# Reading an interface: substitutions in a minibinder against a pentapeptide repeat protein

The target is a pentapeptide repeat-containing protein from Chloroflexota, and the binder is an 85-residue minibinder.

Target sequence: MGDAEGGILPSLQKIDLTKSAKYSIDDWHKSHPSERLNLSGKDLSGLDLSGWDFTRAIFDGSDLSQCKLVGTIFSEASLKRTNLTGAVMTQAILHRANCSDATIVDVKLDGANMYRCILKGADISGTTFKAAHVLKVMWPEISNSGDLRGRGVISPIIDL

Starting binder, the first parent sequence: MSEDEEKKKLAFEEMQALDKEMLEIMKSFVSEDSDDEKEELELEDIYDEFVRELRSAYFGNDINIDEMKEIDKKYRKKFEEFKKR

Computed backbone of the complex, before any changes:
Amino acid sequence: MGDAEGGILPSLQKIDLTKSAKYSIDDWHKSHPSERLNLSGKDLSGLDLSGWDFTRAIFDGSDLSQCKLVGTIFSEASLKRTNLTGAVMTQAILHRANCSDATIVDVKLDGANMYRCILKGADISGTTFKAAHVLKVMWPEISNSGDLRGRGVISPIIDL
Amino acid sequence: MSEDEEKKKLAFEEMQALDKEMLEIMKSFVSEDSDDEKEELELEDIYDEFVRELRSAYFGNDINIDEMKEIDKKYRKKFEEFKKR
């Protein structure tokens, strides 16, 4: 219920990702153990968030374009309709992340763990998946599986 | 390349290798037609713990490749113990 309201959680919107953000997120999780960190609708473009733990966080509709997200943890996060254009997501963890309708254009997802990641409706134009772990990924509609091989997806590809 | 940059590069490569190997271990327990959803979730939770510890060791205060290898040993043991159940 609370996360469905989005904008009624002002304390989540007060986390300043430009300061000592990593410990701020740890403090937030400690104070709100049953709640999801809500960063929906935020302009976070261009930030270096490499290695941050955003497990179960909500980024719906946010702008993460041009971010450095090397090794960043998005396990069980909601990234619906998120703009990731031009992000570097090498070794990112998208395990069980929901990226439905996200803009994942010109993104480097090389070595990322995308096990059970949902990409339905996502735009993955120009994005590379070299050595990514893509078992049980729910892919967007694409016209042939050869396109994924050209982006570094080796095997297995489920339901193409 | 400075000593710190070289250390970070080697540790990043080690993190990549350990992550890849552990994911393959976890996947070896997951069947395509999984009929034990509780067991799958437990396996995935163990893997998520590994990932968090490994990332903390790499992105933490001081990079220590030996610590990352100890984390790897710890979680390989957890998967082996799970297999024996």
């Amino acid at each position: 219920m609370g996360d469905a309201e989005g904008g009624i959680l002002p304390s989540l919107q007060k986390i300043d990702l430009t300061k000592s953000a990593k410990y701020s997120i740890d403090d937030w999780h400690k104070s709100h153990p049953s709640e999801r960190l809500n960063l929906s609708g935020k302009d976070l473009s261009g930030l270096d968030l490499s290695g941050w733990d955003f497990t179960r966080a909500i980024f719906d509709g946010s702008d993460l374009s041009q971010c450095k997200l090397v090794g960043t943890i998005f396990s069980e996060a909601s990234l619906k309709r998120t703009n990731l254009t031009g992000a570097v997501m090498t070794q990112a963890i998208l395990h069980r992340a929901n990226c439905s309708d996200a803009t994942i254009v010109d993104v480097k997802l090389d070595g990322a763990n995308m096990y059970r990641c949902i990409l339905k409706g996502a735009d993955i134009s120009g994005t590379t998946f070299k050595a990514a772990h893509v078992l049980k990924v729910m892919w967007p509609e694409i016209s042939n599986s050869g396109d994924l091989r050209g982006r570094g997806v080796i095997s297995p590809i489920i339901d193409l | 390349m400075s000593e710190d940059e070289e250390k970070k590069k080697l540790a990043f490569e080690e993190m990549q290798a350990l992550d890849k190997e552990m994911l393959e271990i976890m996947k070896s327990f997951v069947s395509e037609d999984s009929d034990d959803e509780k067991e799958e979730l437990e396996l995935e939770d163990i893997y998520d713990e590994f990932v968090r510890e490994l990332r903390s060791a790499y992105f933490g205060n001081d990079i220590n490749i030996d610590e990352m290898k100890e984390i790897d040993k710890k979680y390989r043991k957890k998967f082996e113990e799970f297999k024996k159940r």

Every structure and every claim about binding below is the output of a structure prediction model, not of a laboratory measurement.

## Round 1: F59->N

Q: F59, on the binder's helix 2, packs against the target's S50, G51 and G71. What happens when the ring gives way to a small polar side chain?

A: Predicted binding is reduced, and the parent sequence stays. The model finds no reliable placement for the variant, so N59 has no contacts to read. The likely reason is the loss of a large hydrophobic surface that asparagine cannot replace.

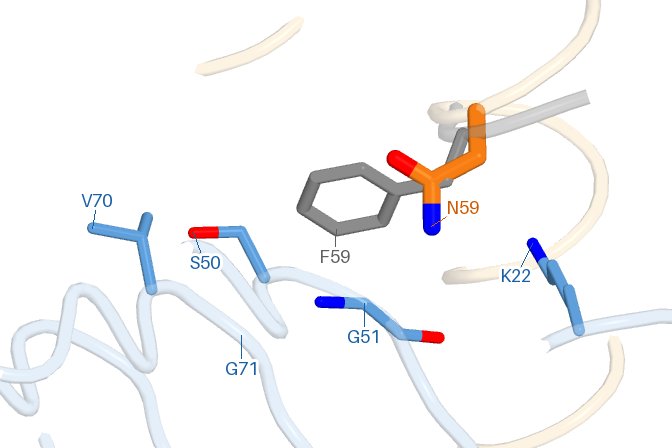
Close-up of F59->N laid onto the earlier design's pose, with the old side chain gray, the new one orange and the target's K22, S50, G51, V70 and G71 blue. Each close-up shows one of several predicted models, with close polar atoms joined by dashes; a bond that most other predictions lack is treated as absent in the text.

## Round 2: R52->N

Q: R52, also on helix 2, forms a salt bridge with the target's D53, and hydrogen-bonds to and packs against the target's T55. Can a neutral asparagine stand in?

A: The variant scores far below the parent sequence, which is kept. Again the model gives no trustworthy pose. Asparagine carries no charge, so it cannot form the salt bridge with the target's D53, which probably accounts for much of the loss.

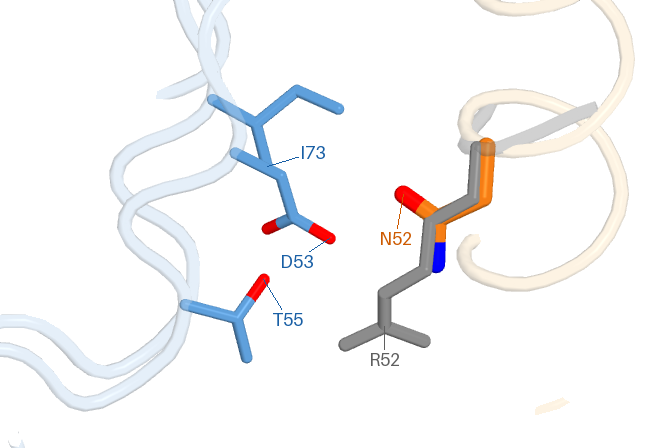
Close-up of R52->N laid onto the earlier design's pose, with the target's D53, T55 and I73.

## Round 3: D19->E/L23->M/D48->Y/R55->E

Q: On helix 1, D19 makes only slight contact with the target's Q91 and I93, while L23 packs on the target's H133. On helix 2, D48 lies near the target's E76, a like charge, and R55 hydrogen-bonds to the target's backbone at G71 and Q91 while packing on G71, I73 and I93. What do four substitutions together do?

A: The combination is computed to be highly unfavorable, and the parent sequence is unchanged. No dependable pose emerges. R55->E turns a positive side chain negative at a well-connected position, a plausible contributor, but the four effects cannot be separated.

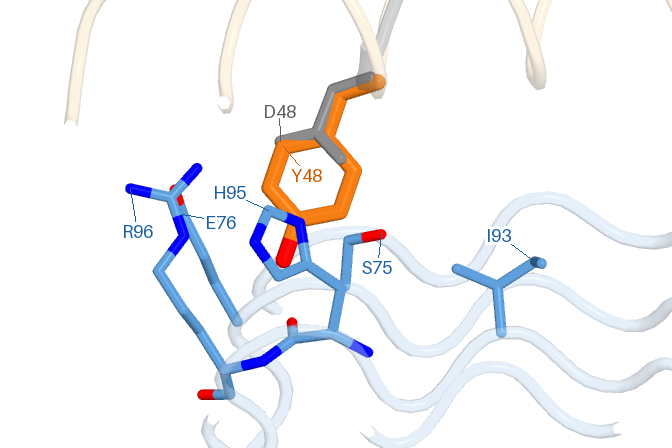
Close-up of D48->Y laid onto the earlier design's pose, with the target's S75, E76, I93, H95 and R96.

## Round 4: F12->N/M26->L/V51->E/R55->S

Q: F12 on helix 1 packs on the target's V70 and Q91, and M26 on the target's Y115. On helix 2, V51 packs on the target's I73 and I93, and R55 holds the contacts described in round 3. How does this set fare?

A: It is predicted to bind far more weakly, so the parent sequence remains. The new side chains cannot be placed with confidence. Two hydrophobic residues become polar or charged where they met the target's hydrophobic residues, which may explain part of the drop; no single substitution can be blamed.

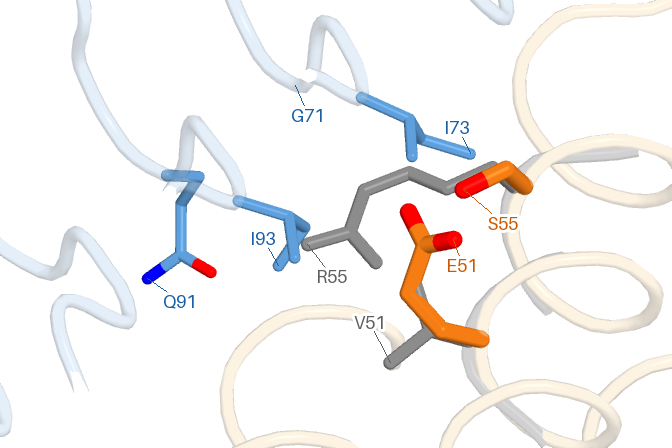
Close-up of V51->E and R55->S laid onto the earlier design's pose, with the target's G71, I73, Q91 and I93.

## Round 5: D19->R/E24->F/K27->H/L41->I

Q: D19 has its slight contact with the target's Q91 and I93, E24 has no lasting contact, and K27 packs on the target's L135, all from helix 1. L41, on helix 2, just reaches the target's R96. Does changing these lightly engaged residues matter?

A: Predicted binding is weaker, and the parent sequence stands. The pose is uncertain once more. The old contacts are too slight to show which substitution is responsible.

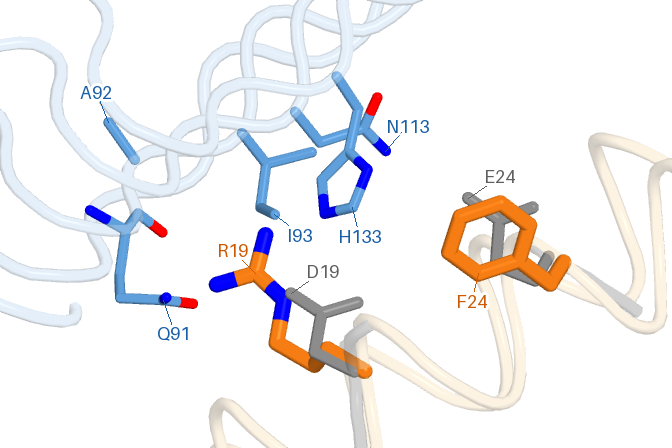
Close-up of D19->R and E24->F laid onto the earlier design's pose, with the target's Q91, A92, I93, N113 and H133.

## Round 6: D48->A/V51->I

Q: On helix 2, D48 sits near the like-charged E76 of the target, and V51 packs on the target's I73 and I93. What follows from removing the charge and enlarging the hydrophobic side chain?

A: The pair scores below the parent sequence, which is retained. There is no confident placement to examine. The contacts do not explain this result, since removing a like charge might have been expected to help.

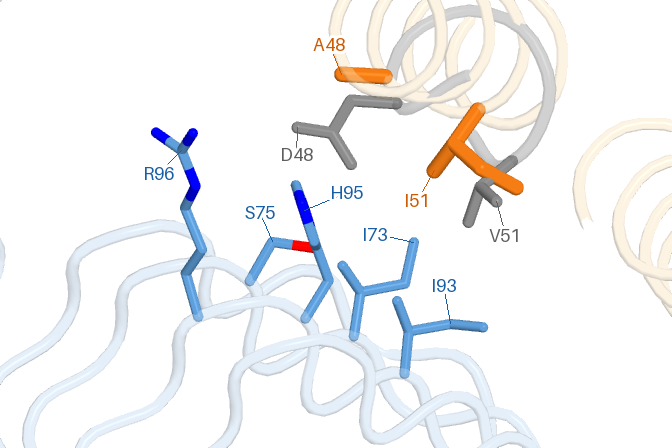
Close-up of D48->A and V51->I, with the target's I73, S75, I93, H95 and R96.

## Round 7: L23->N

Q: L23, on helix 1, packs on the target's H133. What does a polar side chain do here?

A: Predicted binding is improved, and N23 enters the parent sequence. N23 still packs on the target's H133 and adds a hydrogen bond to the target's N113. Elsewhere, D19 gains a hydrogen bond to the target's Q91, while R52 no longer packs on the target's T55. A polar residue probably suits this spot because it has a polar partner in the target's N113.

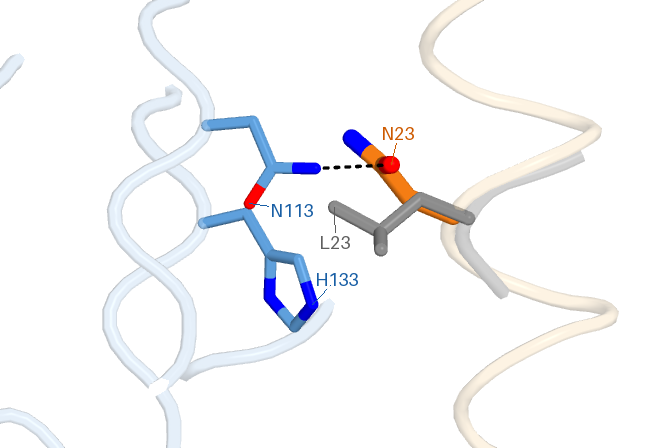
Close-up of L23->N, with the target's N113 and H133.

## Round 8: D48->Q/N61->D

Q: In the current parent sequence, D48 hydrogen-bonds to the target's S75 and H95 but remains close to the target's E76. N61, in a loop, makes only minor contact with the target's Y23. What if 48 loses its charge and 61 gains one?

A: The variant scores far above the parent sequence and replaces it. Q48 keeps both hydrogen bonds without the like charge, and D61 forms a salt bridge with the target's K19. Some contacts go: E40 loses its salt bridge with the target's K136, and E44 its packing on the target's R96 and Y115. Better charge matching is a likely reason, though the two substitutions are not tested apart.

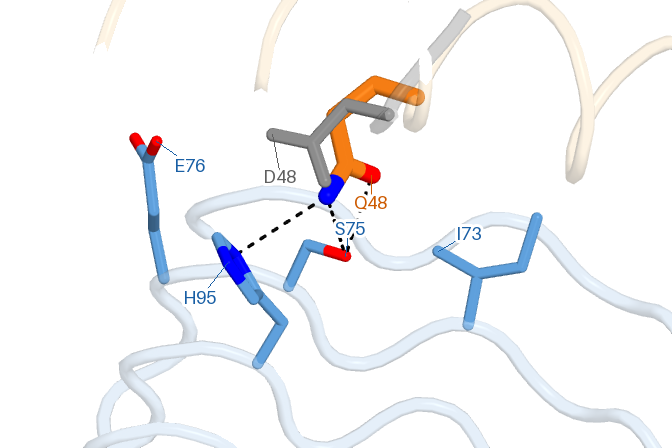
Close-up of D48->Q, with the target's I73, S75, E76 and H95.

## Round 9: S31->A/E40->D

Q: S31, on helix 1, grazes the target's K136. E40, on helix 2, has salt bridges with the target's R96 and R116 and a hydrogen bond to the target's Y115. Is a shorter acid at 40 good enough?

A: Predicted binding is greatly reduced, and the parent sequence holds. The binder adopts a different pose: D40 keeps the hydrogen bond to the target's Y115, packs on Y115, L135 and K136, and has a salt bridge with K136 instead of the two arginines. A31 has no lasting contact. Aspartate's shorter reach may matter, but S31->A changed too.

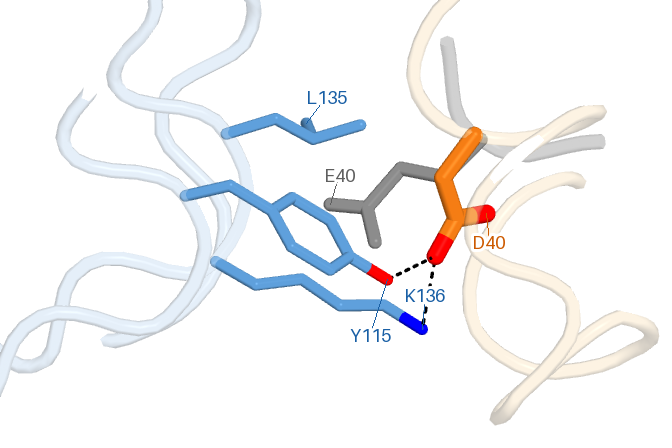
Close-up of E40->D, the old binder laid onto the new pose, with the target's Y115, L135 and K136.

## Round 10: Y47->M

Q: Y47, on helix 2, hydrogen-bonds to and packs on the target's N113. Is the tyrosine needed?

A: Predicted binding is essentially unchanged, so the parent sequence keeps Y47. M47 packs on the target's H95 instead. E40 regains a salt bridge with the target's K136, and E44 regains packing on the target's Y115. These gains may offset the lost hydrogen bond.

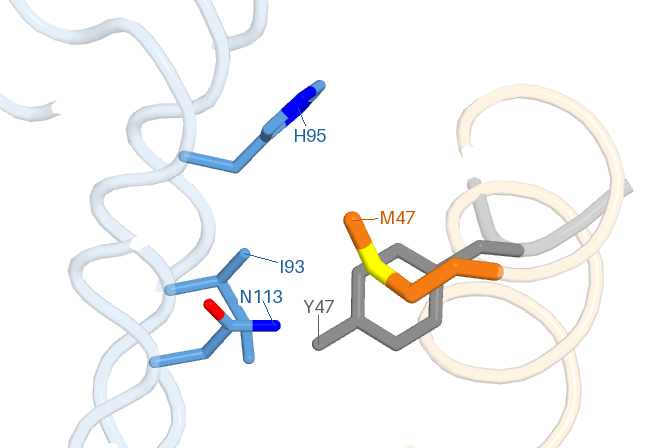
Close-up of Y47->M, with the target's I93, H95 and N113.

## Round 11: F12->Y/V30->A

Q: Both residues are on helix 1: F12 packs on the target's V70 and Q91, V30 on the target's Y115 and L135. How much do a hydroxyl at 12 and a smaller side chain at 30 change?

A: The pair is computed to be strongly unfavorable, and the parent sequence stays. No reliable pose results. Both changes make hydrophobic contact less favorable, by added polarity or lost size, but their shares are unknown.

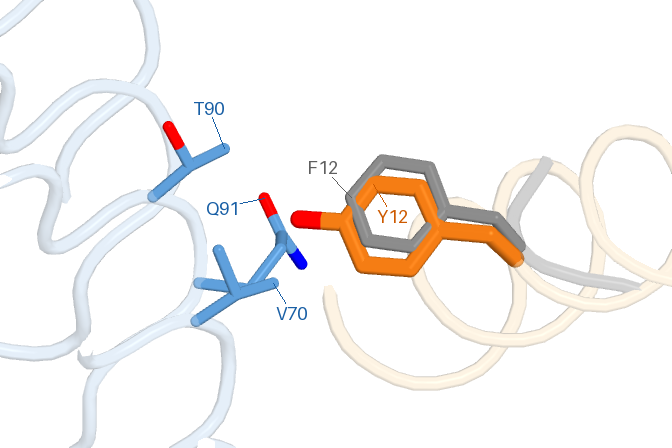
Close-up of F12->Y laid onto the earlier design's pose, with the target's V70, T90 and Q91.

## Round 12: Q16->E/Y47->E

Q: Q16, on helix 1, packs on the target's Q91; Y47, on helix 2, hydrogen-bonds to and packs on the target's N113. What do two new negative charges do?

A: The variant is predicted to bind much more weakly, and is not carried forward. Its pose is unresolved. Because methionine was tolerated at 47, losing the tyrosine alone is a poor explanation; the added charges are a likelier one.

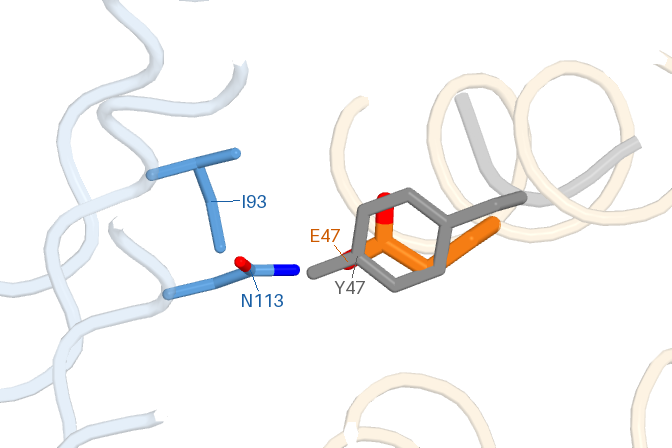
Close-up of Y47->E laid onto the earlier design's pose, with the target's I93 and N113.

## Round 13: Q16->K/L41->R/Q48->M/D61->P

Q: Q16 packs on the target's Q91, L41 just touches the target's R96, Q48 hydrogen-bonds to the target's S75 and H95, and D61 has its salt bridge with the target's K19. What if all four change?

A: Predicted binding is stronger, and all four substitutions join the parent sequence. K16 still packs on the target's Q91. R41 forms a salt bridge with the target's E76 and packs on R96, despite the like charge there. M48 packs on the target's S75 and I93, while P61 only brushes Y23. V51 also gains packing on the target's I73. The new salt bridge and hydrophobic contact may outweigh the lost polar ones, though credit belongs to the set.

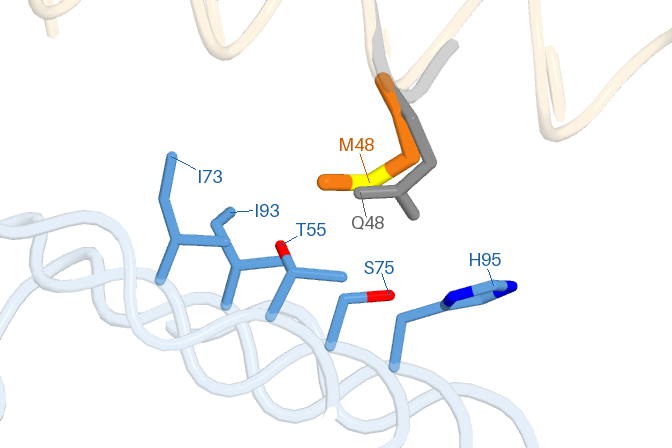
Close-up of Q48->M, with the target's T55, I73, S75, I93 and H95.

## Round 14: K27->N/E37->Y/M48->F/F59->I

Q: K27 on helix 1 packs on the target's H133. On helix 2, E37 has no lasting contact, M48 packs on the target's S75 and I93, and F59 on the target's S50 and G51. Do other hydrophobic shapes work at 48 and 59?

A: This set scores far below the parent sequence, which remains in place. The model cannot settle the pose. Isoleucine lacks the aromatic ring of F59, a possible factor, but four changes came together.

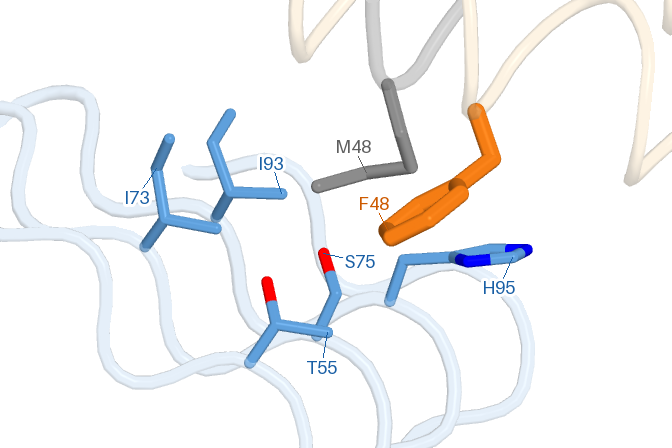
Close-up of M48->F laid onto the earlier design's pose, with the target's T55, I73, S75, I93 and H95.

## Round 15: V51->N/S56->K

Q: V51, on helix 2, packs on the target's I73 and I93; S56, on the same helix, has no lasting contact. Does a polar residue at 51 spoil the interface?

A: Predicted binding is about level, and the parent sequence is kept. N51 still packs on the target's I93 but not I73, and K56 touches nothing steadily. M26 and E44 gain packing on the target's Y115, and E40 gains a salt bridge with K136 while losing the one with R96 and its packing on Y115. R41 also stops packing on R96. Gains and losses may roughly cancel.

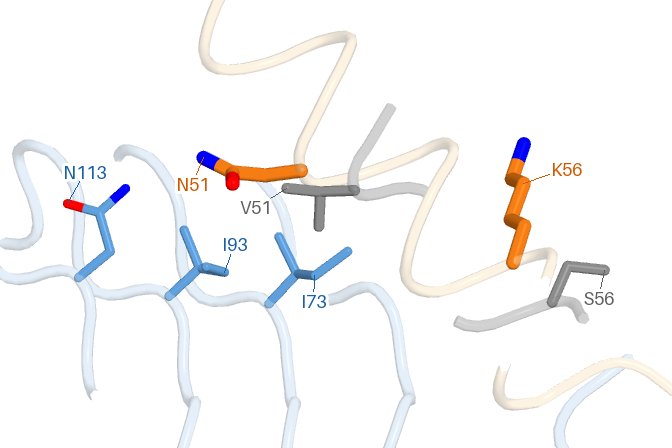
Close-up of V51->N and S56->K, with the target's I73, I93 and N113.

## The final design

The best design is the parent sequence set in round 13, which scores far above the starting binder and has a confidently predicted interface.

Final binder sequence: MSEDEEKKKLAFEEMKALDKEMNEIMKSFVSEDSDDEKEERELEDIYMEFVRELRSAYFGPDINIDEMKEIDKKYRKKFEEFKKR

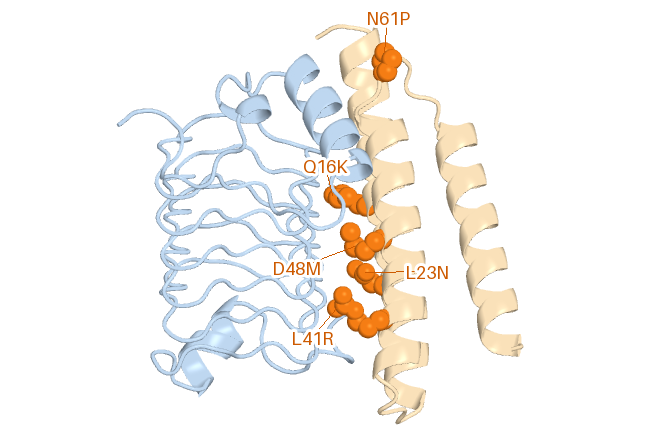
The whole final complex, with the target pale blue, the binder pale orange and the side chains that differ from the start shown as orange spheres.

## What this target wants from a binder

The predictions favor two helices with different duties. On helix 2, the clearest requirements are F59, an aromatic residue against the target's S50 and G51, and R52, a positive charge facing the target's D53: each fails when replaced alone by asparagine. R55 probably needs to stay arginine, and E40 glutamate, but their substitutions were tested only in company.

On helix 1, asparagine at 23 is favored over leucine on its own evidence, with the target's N113 as its polar partner. F12 and V30 look best left hydrophobic, though no round isolates them.

Near the target's E76, the predictions favor avoiding negative charge. Glutamine and then methionine at 48, and arginine at 41, all arrive in improved sets, while alanine, tyrosine and phenylalanine at 48 appear only in sets that lose. Positions 47 and 51 are more forgiving: methionine at 47 is neutral, as is asparagine at 51 alongside S56->K. Glutamate appears only in losing sets at both, so it is best avoided there, as it is at 16, where lysine sits in an improved set.